Target, a tyrosine-specific protein phosphatase domain-containing protein from Candidatus Wildermuthbacteria (possibly just one domain): MIGIGTAKEGRQKAAEGSVFVINVAEVELNPSAHLCCPVNDGDEQKPRFSIAVLDGLATIIQEKVNEGQEVFVHCEGGLWRSPLVVAWYYKRYGNMSLAQAYEKVRKIRPNLKEVLDWMIVRP

Starting nanobody: QVQLVESGGGLVQAGGSLRLSCAASGRSISRYNVGWFRQAQGKEREFVATIHPSIPMMYYTNSVKGRFTISRDDATNTVYLQMNSLKPEDTAIYYCAASESKKPGLYSSESDYAYWGQGTQVTVSS

Predicted starting complex, target first:
Amino acid sequence: MIGIGTAKEGRQKAAEGSVFVINVAEVELNPSAHLCCPVNDGDEQKPRFSIAVLDGLATIIQEKVNEGQEVFVHCEGGLWRSPLVVAWYYKRYGNMSLAQAYEKVRKIRPNLKEVLDWMIVRP
Amino acid sequence: QVQLVESGGGLVQAGGSLRLSCAASGRSISRYNVGWFRQAQGKEREFVATIHPSIPMMYYTNSVKGRFTISRDDATNTVYLQMNSLKPEDTAIYYCAASESKKPGLYSSESDYAYWGQGTQVTVSS
Repeated sequence: MIGIGTAKEGRQKAAEGSVFVINVAEVELNPSAHLCCPVNDGDEQKPRFSIAVLDGLATIIQEKVNEGQEVFVHCEGGLWRSPLVVAWYYKRYGNMSLAQAYEKVRKIRPNLKEVLDWMIVRP
Repeated sequence: QVQLVESGGGLVQAGGSLRLSCAASGRSISRYNVGWFRQAQGKEREFVATIHPSIPMMYYTNSVKGRFTISRDDATNTVYLQMNSLKPEDTAIYYCAASESKKPGLYSSESDYAYWGQGTQVTVSS
């Protein structure tokens, strides 16, 4: 099972100790996360998301799922960066398009904000 | 290859802090997954933390998350391990290691790493 949420929820999950917590935003939001990997380049006007980063995170999520480990992916608000990471995982390992993956994620984060194709870059 | 030299170890009281340095020479540290491992007396060497060579991906073993921070400074060709809120259980020889592997993964196993430093002793007294 893969959860998505806020930084506050991520800190709670990390303290409970039973869930593998991935912070995909600034390290200061959750110093106790098992994995920290900020996914955007910090450009507020033209944000970019690296395919290499998204692929690396998807591989790690799949490894933890194969171990039977519950995973929780968070950013600050749980509506933009962490939905992308989980959608990218479903795209990579679930035989679906990114659009289909976002619809799967929307069932647990109805107000998510999709990342646009031009924001996702190869280099 | 790359040669790795650890420094910054020492004796500290519980609750204290230390910063370990892993200085690289021969090659740029930016080319490697770099990890910290530790070995307490009579125990197997265990993973502590790792940092990815080209993306800001850092991973920590459960017993140190929230207390230890790994970082890299390419200008000084050095990787650091900031250790806060130290406990007697953190007493060990700490080793820096580097991997050229391009495989996806967390790089949390000794077998992922080809290059190793000599180690630096950290002793935490209660």

The site centres on a target strand, Leu35 to Cys37, with neighbouring loops and a helix carrying Val53 and Ile60. The nanobody's CDR2 and adjoining framework lie along the strand, while CDR3 reaches the helix. Numbering is sequential along each chain, rather than following an antibody scheme. All structures and binding outcomes here are computed, and none is confirmed by measurement.

## Candidate 1: position 104

Q: The binder's Pro104, in CDR3, rests against the target's Thr59. Is predicted binding diminished by changing proline 104 to isoleucine?

A: No, it is greatly enhanced, and this becomes the current lead. Ile104 lies against the target's Val53 and Gly56, probably filling space that glycine leaves open on the helix. Elsewhere, binder Met58 gains target Val27, Met57 loses target Leu57 and Ile60, and Lys65 loses its hydrogen bond to the target's Ser32 backbone.

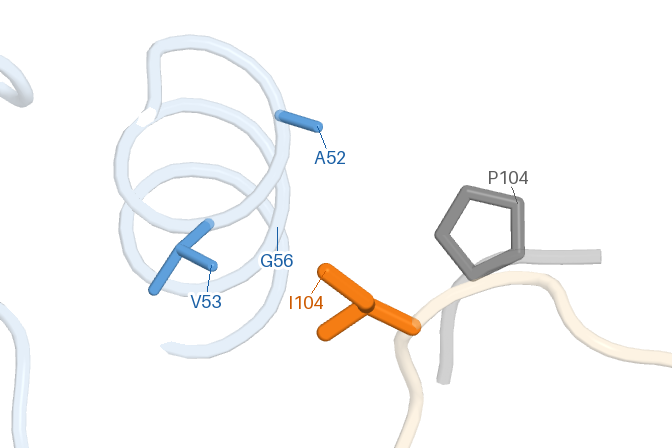
Proline 104 to isoleucine near Ala52, Val53 and Gly56, with the old side chain gray, the new one orange and target residues blue. Dashes in these pictures mark polar contacts in a single prediction; some don't hold up in repeat predictions, and the text doesn't count them.

## Candidate 2: position 103

Q: The binder's Lys103 has no steady target contact. What would you expect lysine 103 to glycine to do to binding?

A: Probably nothing: the prediction is about the same, and the lead stands. Glycine makes no steady contact either, so the lysine side chain seems dispensable.

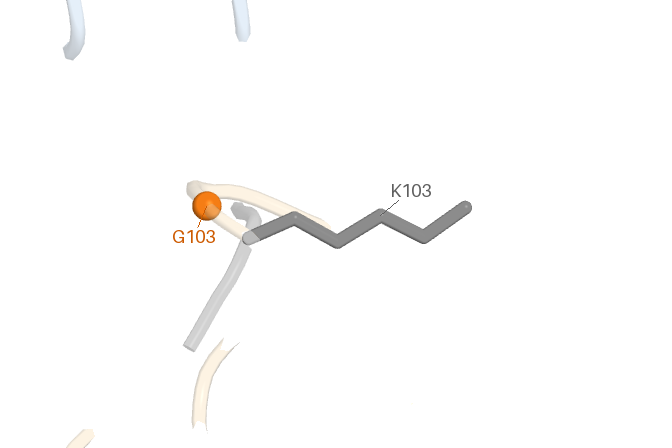
Lysine 103 to glycine, with no target residue close enough to draw.

## Candidate 3: position 59

Q: The binder's Tyr59, in CDR2, nestles against target Phe20, His34 and Leu35. Would tyrosine 59 to proline make a stronger or weaker binder?

A: Much weaker, by prediction, and the lead stays. The model cannot place this variant reliably. Proline removes the aromatic ring and probably distorts the stretch where binder Met58 and Tyr60 make backbone hydrogen bonds to target Cys36 and His34.

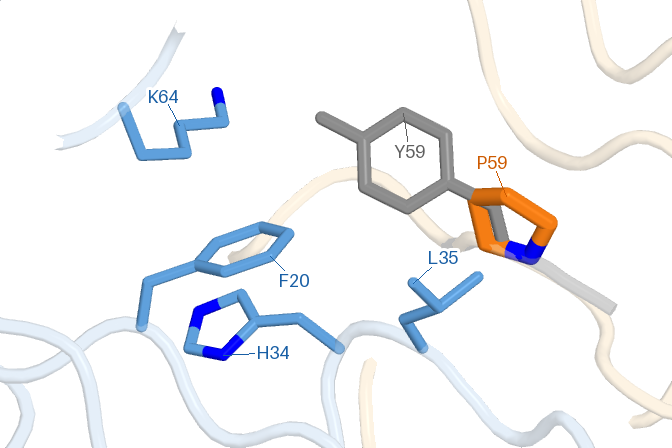
Tyrosine 59 to proline, overlaid on the earlier pose beside Phe20, His34, Leu35 and Lys64.

## Candidate 4: positions 105, 108 and 109

Q: Binder Gly105 grazes target Ile60, while Ser108 and Ser109 make no steady contact. Any binding penalty from glycine 105 to leucine, serine 108 to aspartate and serine 109 to lysine?

A: None; it's a predicted bonus, and all three enter the current lead. Leu105 still only grazes Ile60 and the others stay off the target, so contacts don't explain the gain.

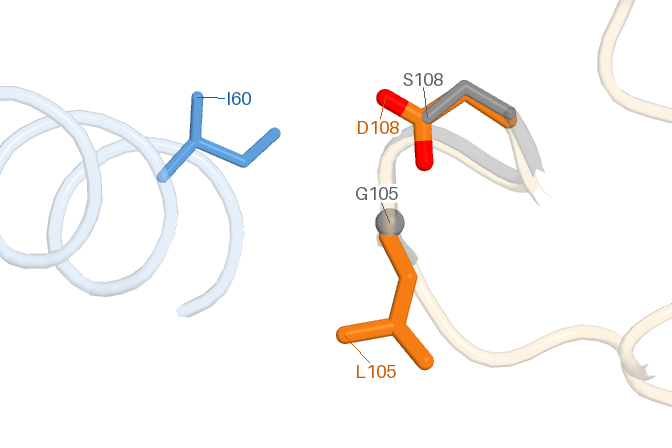
Glycine 105 to leucine and serine 108 to aspartate, with the target's Ile60.

## Candidate 5: positions 57 and 106

Q: Binder Met57 touches target Leu35 and Cys37, and binder Leu106 touches Leu35 and Ile60. Is binding diminished with methionine 57 to arginine and leucine 106 to isoleucine?

A: Yes, predicted binding is sharply diminished, so neither is kept. No dependable pose emerges. A charge may be unwelcome on this greasy patch, though the two changes can't be separated here.

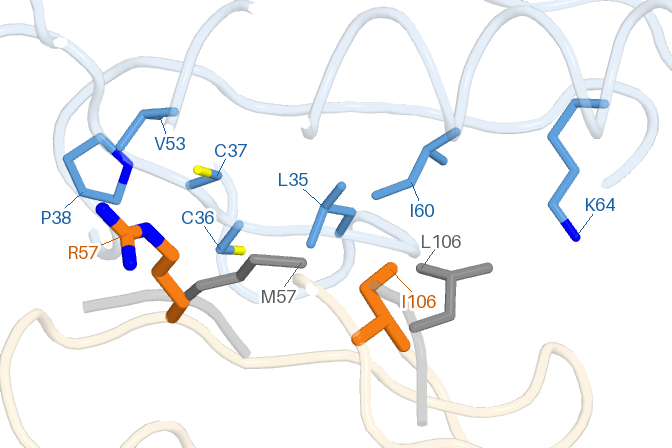
Methionine 57 to arginine and leucine 106 to isoleucine, near Leu35, Cys37 and Ile60.

## Candidate 6: positions 104 and 106

Q: Binder Ile104 covers target Val53 and Gly56, while Leu106 spans Leu35 and Ile60. What would you expect from isoleucine 104 to tyrosine with leucine 106 to tyrosine?

A: Probably much weaker binding, so the lead holds. The modelled placement is uncertain; two large rings may not fit where compact aliphatic side chains sit.

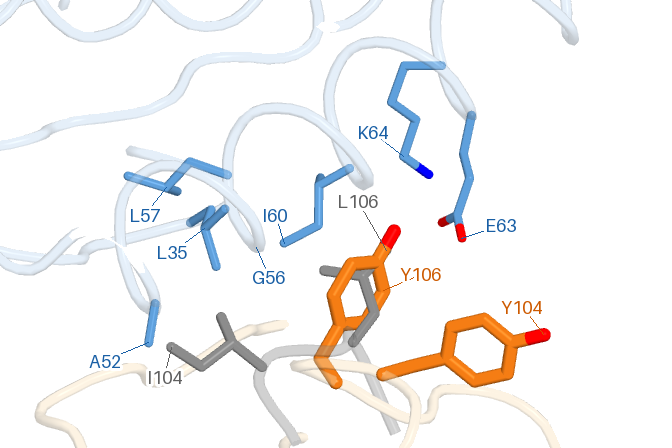
Isoleucine 104 and leucine 106 each to tyrosine, near Leu35, Gly56 and Ile60.

## Candidate 7: positions 56, 57 and 104

Q: Binder Pro56 meets target Pro38, Met57 meets Leu35 and Cys37, and Ile104 meets Val53 and Gly56. Stronger or weaker with proline 56 to glutamate, methionine 57 to isoleucine and isoleucine 104 to asparagine?

A: Far weaker in the prediction, and all are dropped. There is no trustworthy pose. Glutamate and asparagine bring polar groups to nonpolar contacts, a plausible cost, but no single change can be blamed.

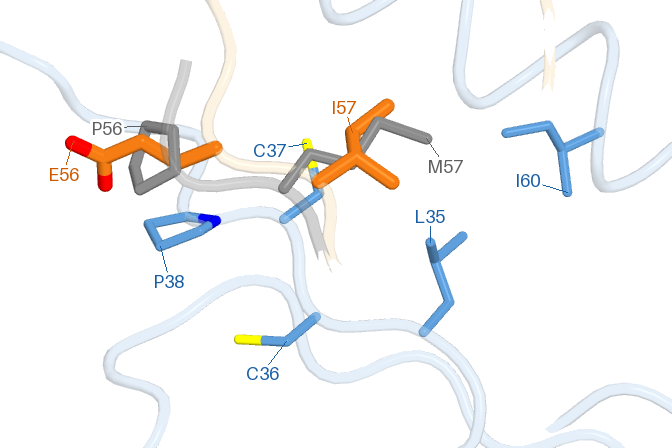
Methionine 57 to isoleucine and proline 56 to glutamate, near Leu35, Cys37 and Pro38.

## Candidate 8: positions 59, 104 and 106

Q: Binder Tyr59 lies on target Phe20, His34 and Leu35, Ile104 on Val53 and Gly56, and Leu106 on Leu35 and Ile60. Any penalty from tyrosine 59 to valine, isoleucine 104 to phenylalanine and leucine 106 to threonine?

A: Yes, a heavy predicted penalty, leaving the lead unchanged. The model finds no convincing arrangement. Shorter side chains at 59 and 106 may leave Leu35 uncovered, while phenylalanine may crowd the helix.

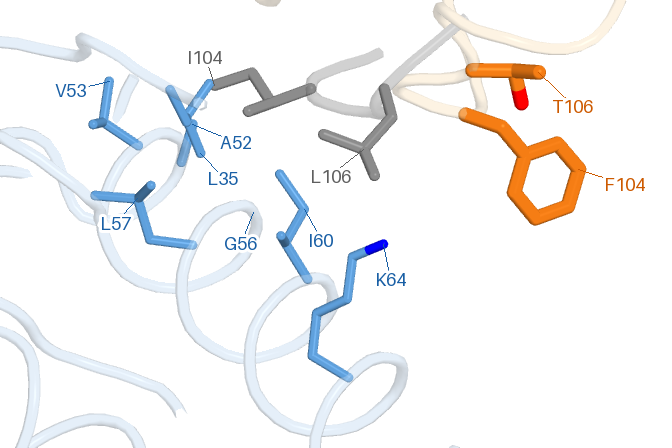
Isoleucine 104 to phenylalanine and leucine 106 to threonine, overlaid on the earlier pose near Leu35, Val53, Gly56 and Ile60.

## Candidate 9: positions 31, 101 and 103

Q: Binder Arg31, in CDR1, and Ser101 and Lys103, in CDR3, lack steady target contacts. Is binding diminished by arginine 31 to aspartate, serine 101 to asparagine and lysine 103 to glycine?

A: No, it is predicted to be enhanced, and this becomes the current lead. None gains a steady contact, leaving the cause unclear. Gly103 alone is neutral in candidate 2, so the gain probably involves at least one other change.

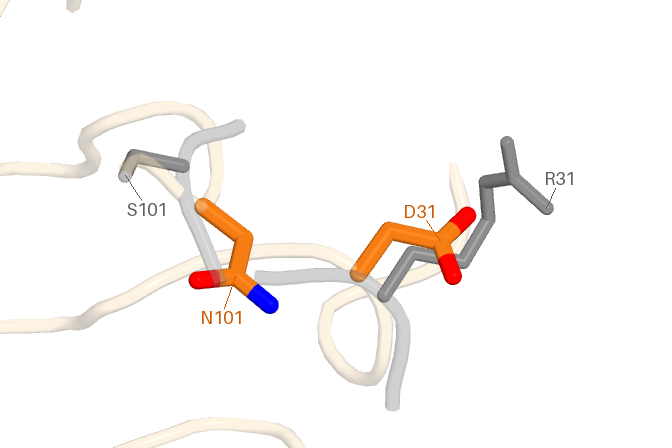
Arginine 31 to aspartate and serine 101 to asparagine, with no target residue near enough to show.

## Candidate 10: positions 56, 57 and 106

Q: Binder Pro56 touches target Pro38, Met57 touches Leu35 and Cys37, and Leu106 touches Leu35 and Ile60. What should proline 56 to valine, methionine 57 to phenylalanine and leucine 106 to valine do to binding?

A: Probably weaken it greatly, so the lead remains. Val56 keeps Pro38 and Phe57 adds Ile60, but Val106 loses Leu35. All three are hydrophobic, which suggests that shape matters too.

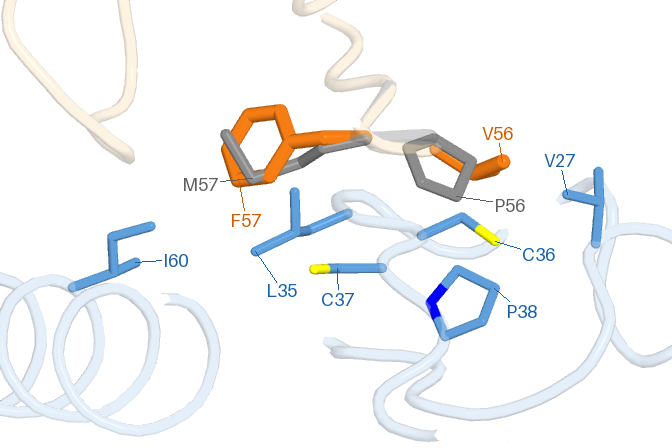
Methionine 57 to phenylalanine and proline 56 to valine, near Leu35, Cys37, Pro38 and Ile60.

## Candidate 11: position 106

Q: Binder Leu106 bridges target Leu35 and Ile60. Would leucine 106 to isoleucine alone make a stronger or weaker binder?

A: Weaker, as modelled, and it is not kept. Ile106 holds Ile60 but loses Leu35, although binder Ile104 picks up target Ala52. Branching nearer the backbone, as valine also does, seems to cost the reach to the strand.

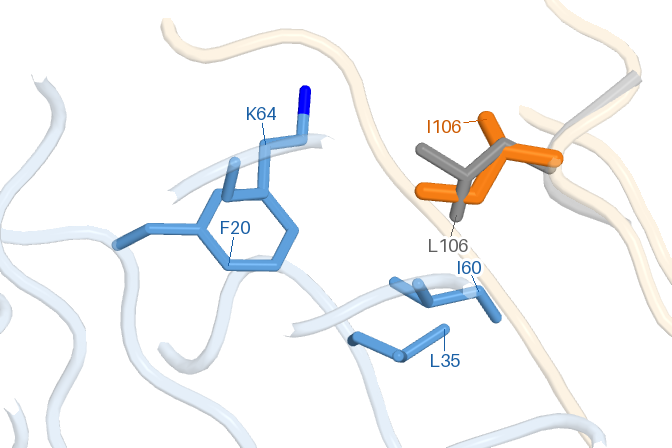
Leucine 106 to isoleucine, beside Phe20, Leu35, Ile60 and Lys64.

## Candidate 12: positions 105 and 107

Q: Binder Leu105 brushes target Ile60, and Tyr107 has no steady contact. Any penalty from leucine 105 to lysine and tyrosine 107 to leucine?

A: None; the prediction is a bonus, and both join the current lead. Lys105 still just brushes Ile60 and Leu107 stays clear, so the contacts offer no explanation.

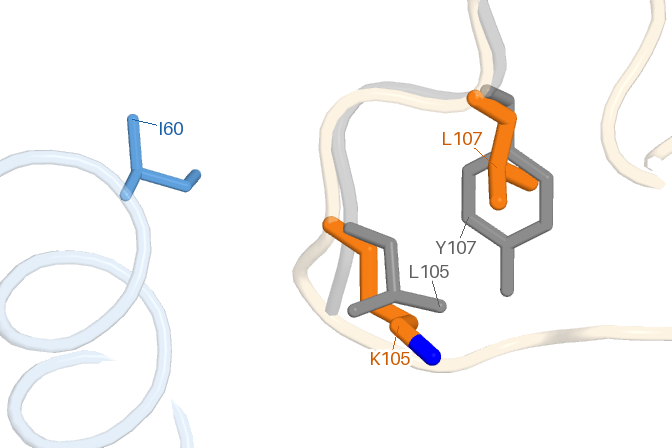
Leucine 105 to lysine and tyrosine 107 to leucine, with the target's Ile60.

## Candidate 13: positions 55, 59 and 104

Q: Binder Ile55 skims target Cys37 and Val53, Tyr59 contacts Phe20, His34 and Leu35, and Ile104 contacts Val53 and Gly56. Is binding diminished by isoleucine 55 to phenylalanine, tyrosine 59 to phenylalanine and isoleucine 104 to leucine?

A: Yes, greatly diminished in the model, and the lead stands. Phe55 settles against Val53, while Phe59 and Leu104 keep their predecessors' partners. Those contacts don't account for the drop.

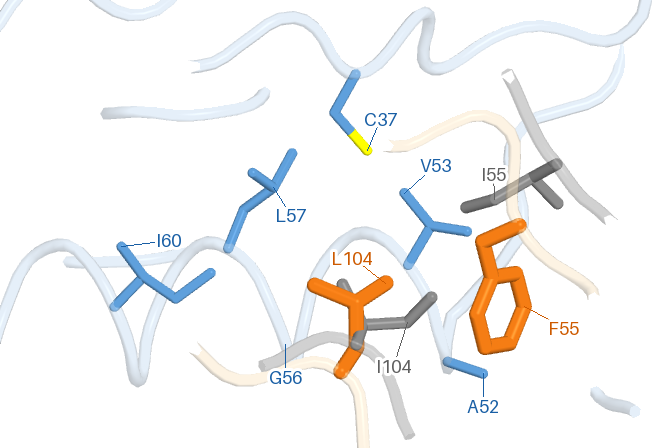
Isoleucine 104 to leucine and isoleucine 55 to phenylalanine, near Cys37, Val53 and Gly56.

## Candidate 14: positions 59 and 105

Q: Binder Tyr59 sits against target Phe20, His34 and Leu35, and Lys105 lightly touches Ile60. What would you expect from tyrosine 59 to aspartate with lysine 105 to histidine?

A: Probably a steep loss of binding, so both are discarded. The variant cannot be positioned with confidence. A short, charged aspartate on a largely nonpolar surface is the likelier cause, though it isn't tested alone.

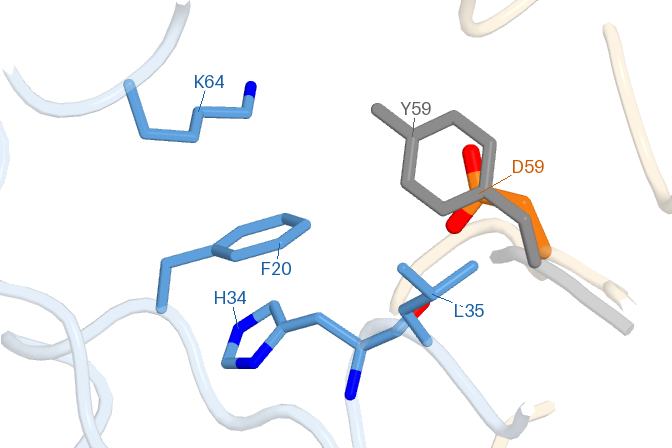
Tyrosine 59 to aspartate, beside Phe20, His34, Leu35 and Lys64.

## Candidate 15: position 103

Q: Binder Gly103 makes no steady target contact. Would glycine 103 to proline give a stronger or weaker binder?

A: Weaker, by prediction, and the lead stays. Pro103 also stays off the target, while binder Ile55 gains target Val53 and Ile104 gains Ala52. Since lysine and glycine are both tolerated, proline's rigid backbone may strain the loop.

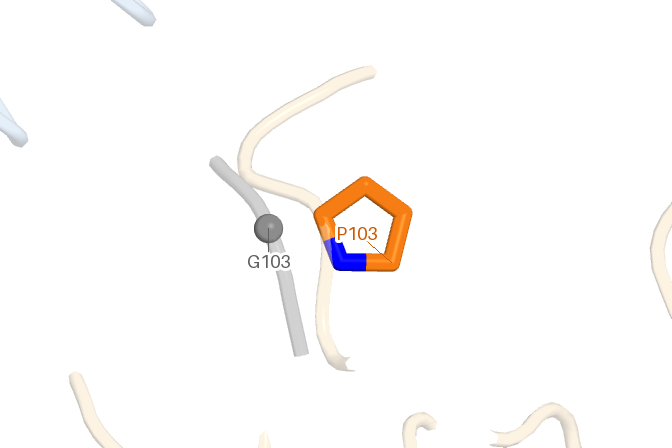
Glycine 103 to proline, with no target residue within drawing range.

## What this target wants

The best design is candidate 12, predicted to bind far better than the start: QVQLVESGGGLVQAGGSLRLSCAASGRSISDYNVGWFRQAQGKEREFVATIHPSIPMMYYTNSVKGRFTISRDDATNTVYLQMNSLKPEDTAIYYCAASENKGIKLLDKESDYAYWGQGTQVTVSS

It carries Asp31, Asn101, Gly103, Ile104, Lys105, Leu107, Asp108 and Lys109, and its interface is modelled with confidence.

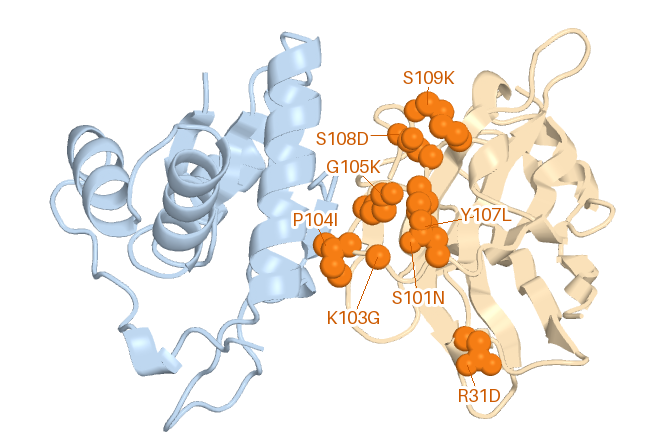
The final complex, with the target pale blue, the binder pale orange and side chains that differ from the start as orange spheres.

The predictions favor well-fitted hydrophobic side chains: binder Ile104 on target Val53 and Gly56, Leu106 across Leu35 and Ile60, and Tyr59 against Phe20, His34 and Leu35. Each has support from a single change. Binder Pro56 on Pro38 and Met57 on Leu35 and Cys37 also look worth keeping, though they are replaced only in combinations.

Beside these, binder Met58 and Tyr60 pair with the target's backbone, while Asn62 and Lys65 hydrogen-bond to target His34 and the Ala14 backbone respectively. No candidate alters those four.

The predictions disfavor proline at binder positions 59 and 103 and isoleucine at 106. Combinations putting charged or polar residues, or extra aromatic rings, into the hydrophobic contacts also fare badly. They favor exploring the periphery instead, at 31, 101, 105 and 107 to 109, where grouped changes, including charged ones, improve computed binding without new contacts.